Client: The target is a transporter from Enterobacterales, with this sequence: MLSVRSFFAAAEGLFTDLESRIKGKRIVVLKWDAVPVLDAGGLDAFQRFVKRLPEGCELRISNLEFQPLRTMARAGIKPIPGRLTFFPNRTAALADLIS

The starting nanobody, numbered sequentially along its chain, is: QLQLVESGGGLVQAGGSMRLSCAASGSVSNYYMGWHRQAPGKQRELVAAIISYLPLADDSVKGRFTISRDNTKNTVYLQMNSLKVEDTAVYYCARIVTFGDGADYWGQGTQVTVSS

Predicted starting complex, target first:
Amino acid sequence: MLSVRSFFAAAEGLFTDLESRIKGKRIVVLKWDAVPVLDAGGLDAFQRFVKRLPEGCELRISNLEFQPLRTMARAGIKPIPGRLTFFPNRTAALADLIS
Amino acid sequence: QLQLVESGGGLVQAGGSMRLSCAASGSVSNYYMGWHRQAPGKQRELVAAIISYLPLADDSVKGRFTISRDNTKNTVYLQMNSLKVEDTAVYYCARIVTFGDGADYWGQGTQVTVSS
């Protein structure tokens, strides 16, 4: 499971690296607690990443703070059944995979 | 068209608790849902929001107010604890889907009055 630490300096590079690391995985959890602010560049890189997710891959966002949530909402980013879902923390995001 | 109907408001003493409900006429499971409030002479402000399983609350009510959702009932709740006189307002349920403008559907509101 993966953490996102910053979108200010290298957002496109971060998501390009993630794309290679998630190949073949069915569930990817991105922990967003190190991102108190989401800017336009980071938002754009994230949207492209979601669009390019492999078929059958579900992205779960955990620990999203209020400012990034408001930025995503204003951009029209919302849950996509089977592809994009939001959870309060990593434990909740993994609950259906852990008995 | 989506209809949102709030209930549960009323008069409560400071320090008390109250639970608001927002019944939606259709599925809202894939949308941002929020509770807003408007006190006399003030602008409407978002106090809590929920998307998927992620609830968030504004700092002014954090630890006292909890938003939750039951998708099988198309209902959103606001549990309000440790109520203060300054929490007195009309509370509105909303679906947050309009970019930059907040919500595209609003309930009619329910009055919450906190007496000292």

Consultant: Every structure and every effect on binding here comes from computation rather than experiment.

Client: In the first round, is the binder mutation F99Y predicted to gain affinity?

Consultant: No, predicted affinity is about unchanged, so the starting design remains our template, the best so far. In CDR3, F99 rests against target A73. Tyrosine has no steady contact, which suggests that this one contributes little.

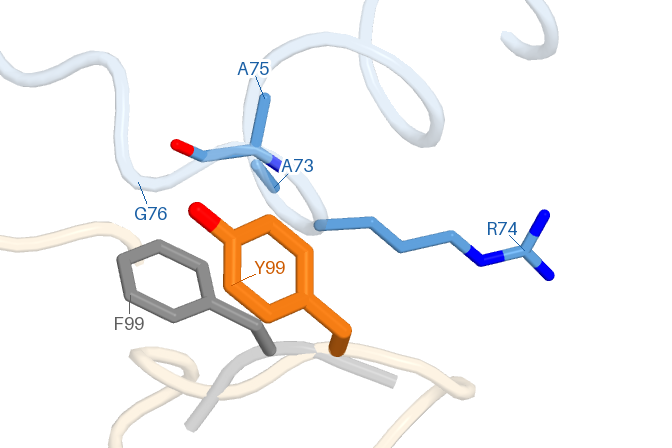
F99Y is shown with the old side chain gray, the new one orange, and target A73, R74, A75 and G76 blue. In every panel, a dashed line is a polar contact in that particular model; the discussion ignores those that don't recur across predictions.

Client: Pick the word for the L54F variant's binding: stronger or weaker?

Consultant: Weaker, by prediction. In CDR2, L54 nestles among target L64, F86, F87 and P88. The variant can't be placed reliably, but a rigid ring may be too bulky for that hydrophobic patch.

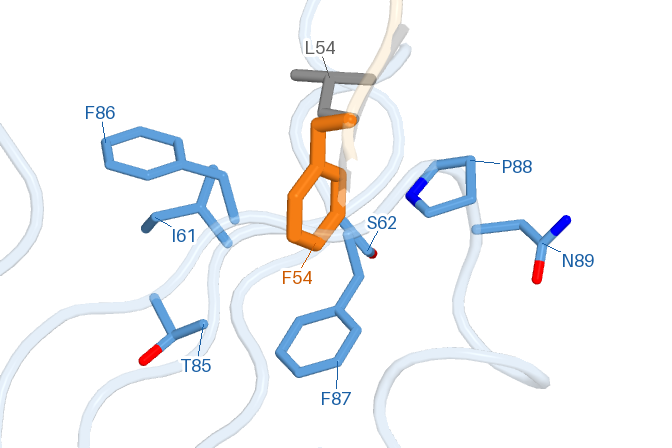
L54F is laid onto the template's pose near target F86, F87 and P88.

Client: Tell me whether L54K affects binding.

Consultant: It seems to: modelled binding weakens. Again the pose is uncertain. Lysine would bring a charge among leucine's nonpolar partners, where shedding water is probably costly.

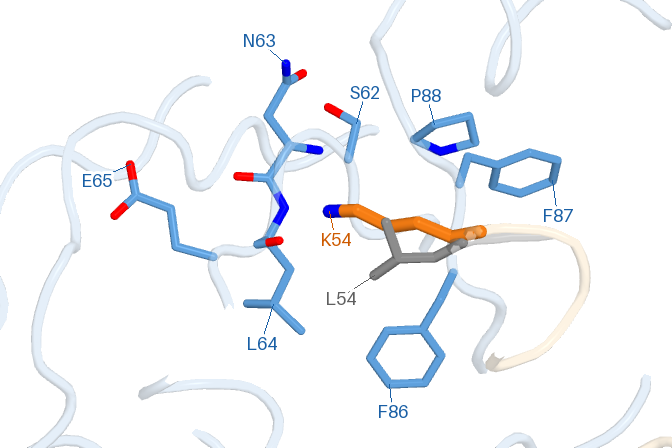
L54K is laid onto the template's pose near target L64, E65, F86 and P88.

Client: Does G100S undermine what the template does well?

Consultant: Yes, it is predicted to weaken binding. G100 in CDR3 has no lasting target contact, and the variant has no dependable pose, so contacts don't explain this. The loop may need glycine's backbone freedom.

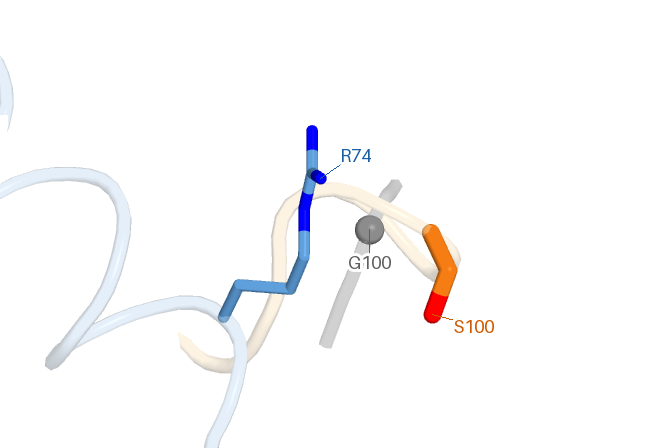
G100S is shown with target R74.

Client: Assume L54W and L56F go in together. Is binding predicted to drop?

Consultant: Yes, it's predicted to drop. In CDR2, L54 meets the patch around target F86, while L56 lies against target F66 and L69. Two larger rings might crowd these surfaces, but their placement is unresolved and neither can be blamed alone.

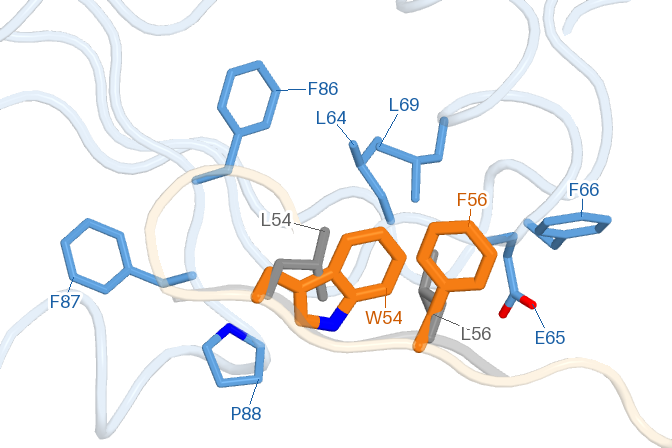
L54W and L56F are shown with target L64, F66, L69 and F86.

Client: Is binding lost with A49L?

Consultant: No, a large gain is predicted, and this becomes the template. In CDR2, A49 makes no steady contact, whereas leucine reaches L69 and R70 on a target helix, plausibly filling a gap. Binder L46, I51 and L56 also pick up contacts with target R70, L69 and E65, respectively.

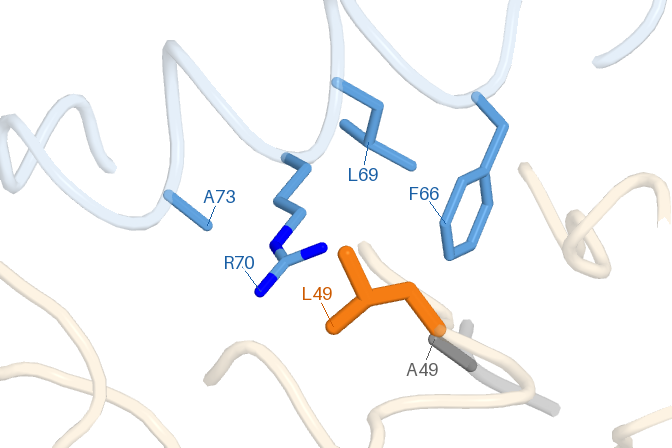
A49L is shown with target F66, L69, R70 and A73.

Client: Is S52D with L56F a gain-of-affinity pair?

Consultant: No, it reduces predicted affinity. In CDR2, D52 keeps serine's contacts with target T85 and F86, including the hydrogen bond to the F86 backbone, and adds target P79. Binder F56 keeps leucine's partners. Elsewhere, binder N30 gains target P81, but binder L46 and L49 lose target R70, and binder D58 loses target F66. Those losses may be the cost, though neither mutation is isolated.

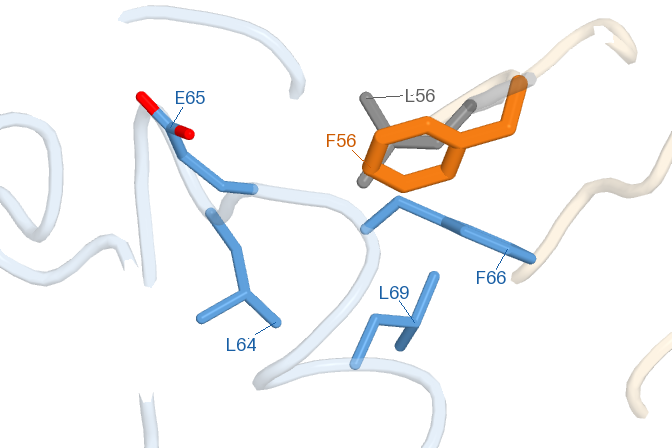
L56F is shown with target L64, E65, F66 and L69.

Client: Stronger or weaker: which describes binding with D58V?

Consultant: Much weaker, in the prediction. Either side chain at this CDR2 position touches target F66, but with valine, binder L46 and L49 lose target R70 and binder L56 loses target E65. Aspartate may help hold its neighbours in place.

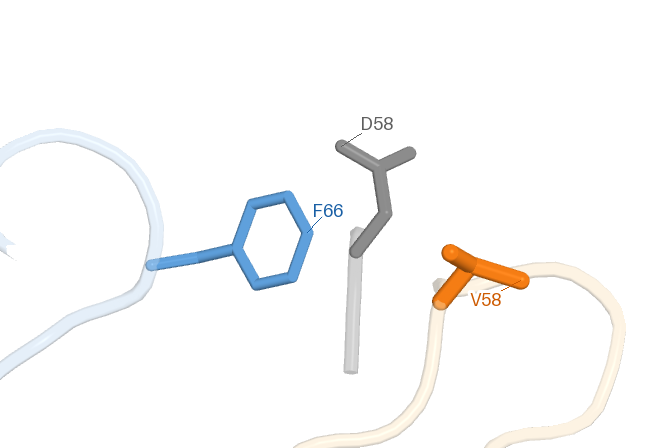
D58V is shown with target F66.

Client: Tell me whether L56M changes how the binder binds.

Consultant: It appears to: predicted binding weakens. Methionine keeps leucine's contacts with target E65, F66 and L69, yet binder L46 loses target F66, and both it and binder L49 lose target R70. The longer chain may shift how the binder sits on the helix.

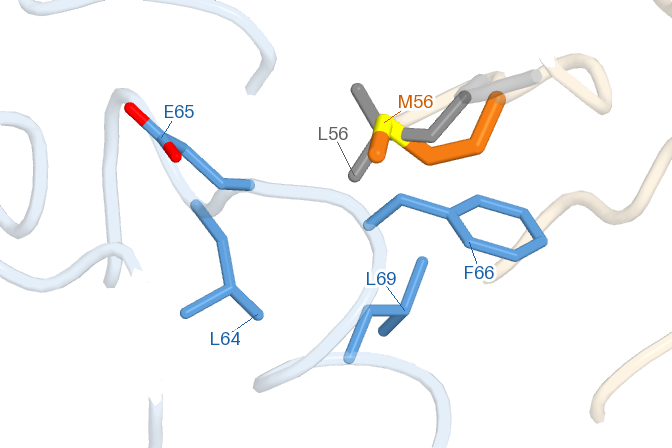
L56M is shown with target L64, E65, F66 and L69.

Client: Does D58L undermine the template's hold on the target?

Consultant: Yes, severely, as modelled. Binder D58 lies against target F66, and the leucine variant has no trustworthy pose. Together with valine, this suggests that a hydrophobic side chain suits the position poorly, despite the aromatic neighbour.

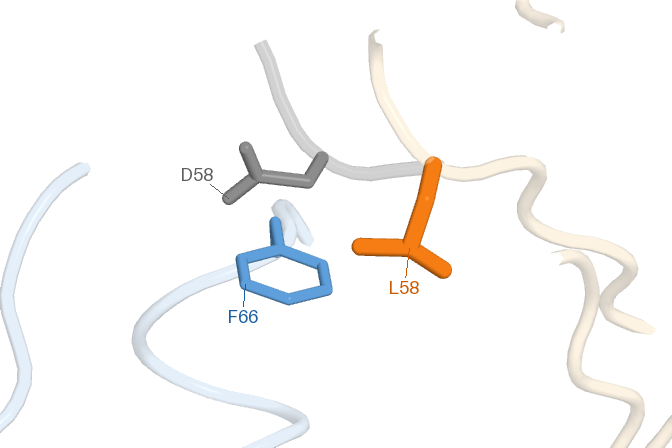
D58L is shown with target F66.

Client: Suppose Y31E and Y32I are introduced. Is binding expected to drop?

Consultant: No, it's expected to rise, and both CDR1 mutations join the template. Y31 has no steady partner, while E31 forms a salt bridge with target K78. Binder Y32 touches target L69, A73 and I77 and hydrogen-bonds to the I77 backbone; I32 instead sits against target A73 and K78. Binder N30 gains target P81, while binder L54 and F99 lose target L69 and A75, respectively. Engaging both the charge and the hydrocarbon stem of that lysine may explain the gain, but the credit belongs to the pair.

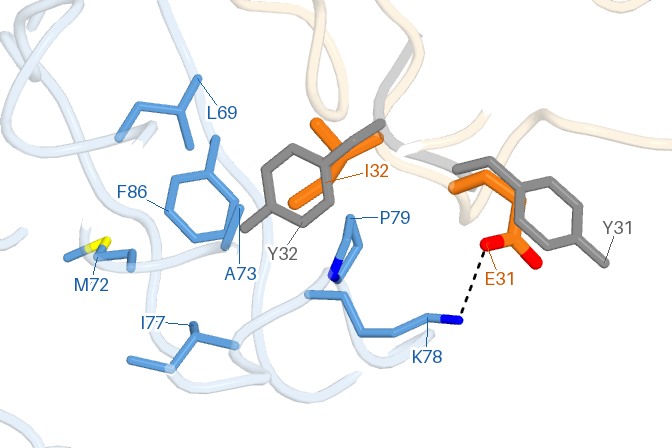
Y31E and Y32I are shown with target L69, A73, I77 and K78.

Client: Is binding lost with L54F plus A57P?

Consultant: Yes, predicted binding declines sharply, and no reliable pose emerges. In CDR2, L54 fits against target L64, F86, F87 and P88, while A57 only grazes target F66. L54F is unfavorable alone in the starting design; proline may also strain the backbone, but its share is unclear.

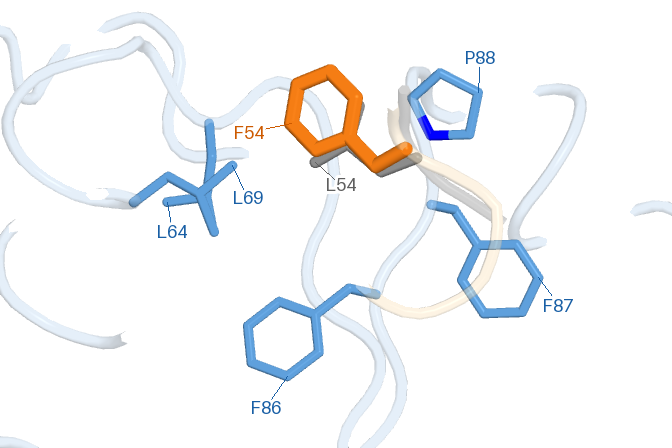
L54F is shown with target L64, L69, F86, F87 and P88.

Client: Is I32Q a gain-of-affinity mutation?

Consultant: No, it greatly reduces computed affinity. Binder I32 presses against target A73 and K78, whereas glutamine only brushes target K78 and P79. Binder E31 loses its salt bridge, and binder L49 loses target R70. Nonpolar packing here probably steadies the neighbouring charge pair.

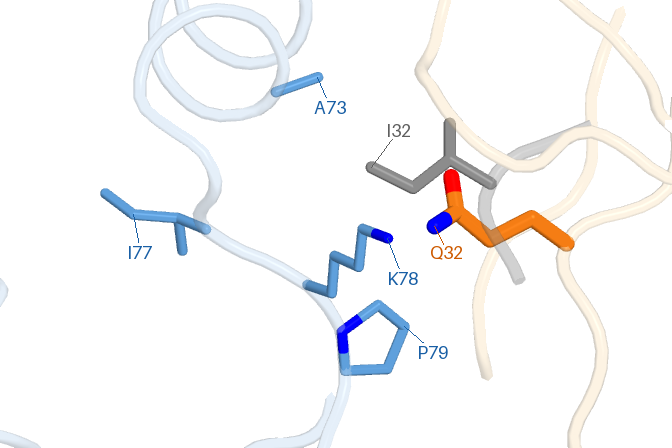
I32Q is shown with target A73, I77, K78 and P79.

Client: Choose a word for binding with L49A: stronger or weaker?

Consultant: Neither; it's predicted to be about equal, and the template keeps L49. Leucine contacts target F66, L69 and R70, while alanine scarcely reaches the first two. Given the earlier large gain from A49L, the contacts don't explain this. Perhaps the altered CDR1 makes leucine less necessary.

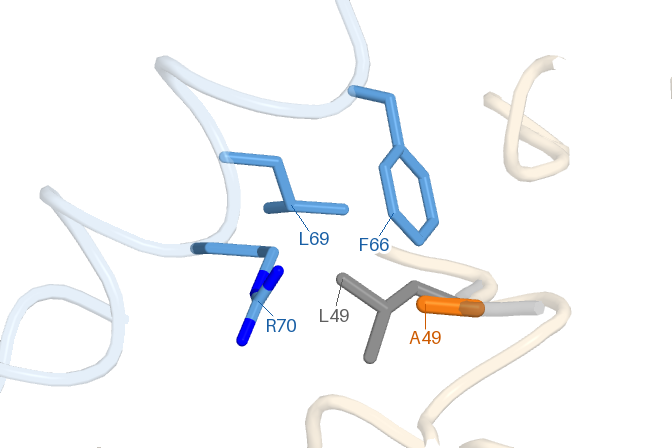
L49A is shown with target F66, L69 and R70.

Client: Tell me whether E31D with Y53E affects binding.

Consultant: It seems to: modelled binding weakens greatly. Binder D31 retains the salt bridge to target K78. In CDR2, E53 keeps tyrosine's backbone hydrogen bond with target F86 and its contact with target F87, but loses target T85. Swapping a ring for a charge along this strand may be costly, though the shorter acid at 31 could also matter.

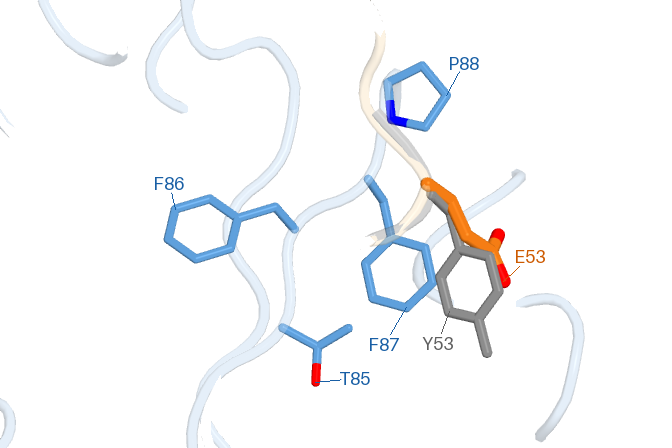
Y53E is shown with target T85, F86, F87 and P88.

Client: Do D58T and T98S undermine what the template already does?

Consultant: Yes, they lower predicted binding. Binder T58 touches target F66 as aspartate does. In CDR3, T98 rests on target G76, while serine merely skims target A73 through G76. Looser packing there or the loss of aspartate could be responsible.

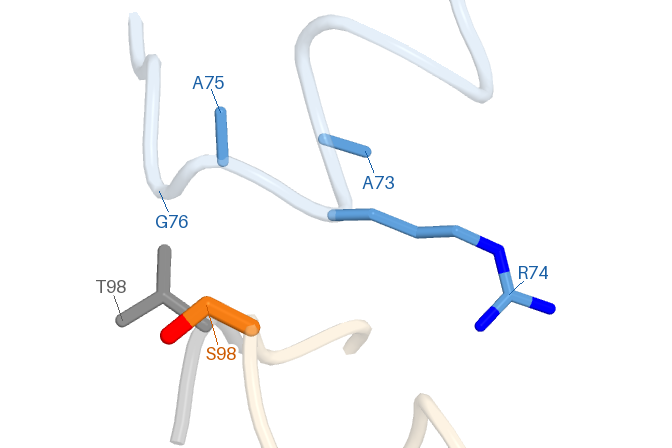
T98S is shown with target A73, R74, A75 and G76.

Client: Assume I51T and T98R are introduced. Is binding predicted to fall?

Consultant: No, it's predicted to stay level, so the template stands. In CDR2, T51 keeps isoleucine's contacts with target L69 and F86 but loses P79. Binder R98 reaches target A75 as well as G76, and binder I96 gains target A73. The changes may offset each other, or both may matter little.

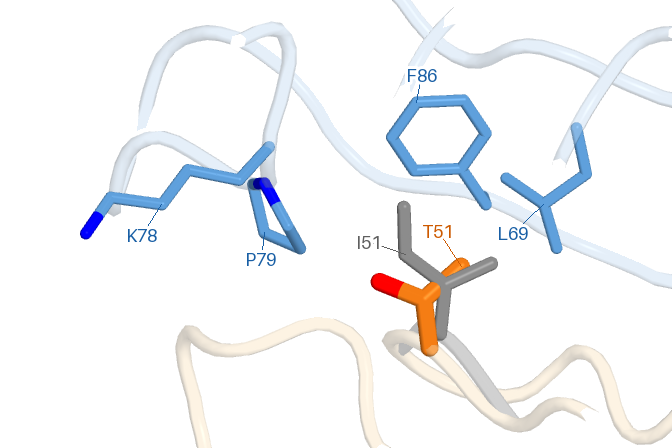
I51T is shown with target L69, K78, P79 and F86.

Client: Is binding lost with L56I?

Consultant: Yes, computed binding declines steeply. Binder L56 spans target L64, E65, F66 and L69; isoleucine keeps only E65 and F66, although binder T98 gains target A75. Branching closer to the backbone apparently keeps the side chain from reaching the two target leucines.

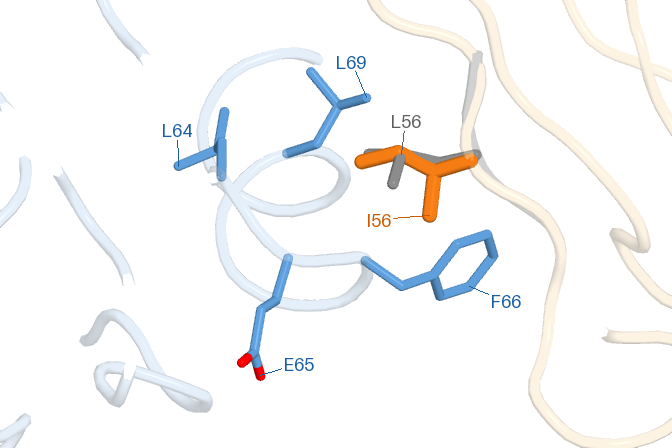
L56I is shown with target L64, E65, F66 and L69.

Client: Is T98P a gain-of-affinity mutation?

Consultant: Yes, predicted affinity improves, and proline enters the template. It keeps threonine's contact with target G76 and adds target R74, although binder L49 loses target R70. Its ring may stiffen CDR3 in a shape that fits the end of the helix.

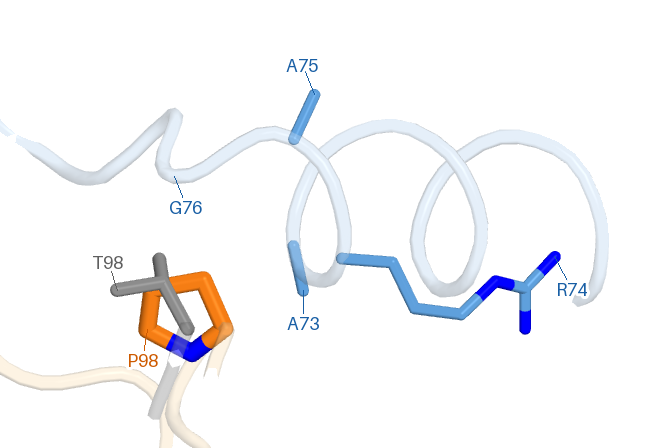
T98P is shown with target A73, R74, A75 and G76.

Client: Which design is best overall?

Consultant: The one carrying Y31E, Y32I, A49L and T98P, which has a confidently modelled interface and is predicted to bind far better than the start: QLQLVESGGGLVQAGGSMRLSCAASGSVSNEIMGWHRQAPGKQRELVALIISYLPLADDSVKGRFTISRDNTKNTVYLQMNSLKVEDTAVYYCARIVPFGDGADYWGQGTQVTVSS

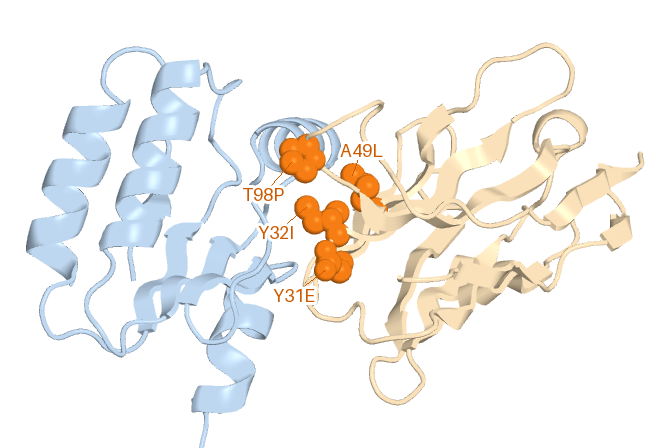
The whole final complex is shown with the target pale blue, the binder pale orange, and side chains that differ from the start as orange spheres.

Client: What does this target want from a binder?

Consultant: The predictions favor a CDR2 that lies along the target's T85 to F87 strand, with binder S52 and Y53 hydrogen-bonding to the backbone of target F86. They favor leucine at binder 54 and 56, where shape seems to count as well as hydrophobicity, and aspartate at 58. Leucine at 49 covers the helix around target L69, though its benefit depends on the rest of the design. In CDR1 they favor an acid at 31 paired with nonpolar isoleucine at 32, both engaging target K78, and in CDR3, proline at 98 and glycine at 100.

They argue against aromatics or lysine at binder 54, isoleucine or methionine at 56, hydrophobic replacements at 58, glutamine at 32, and the pairs S52D with L56F and E31D with Y53E.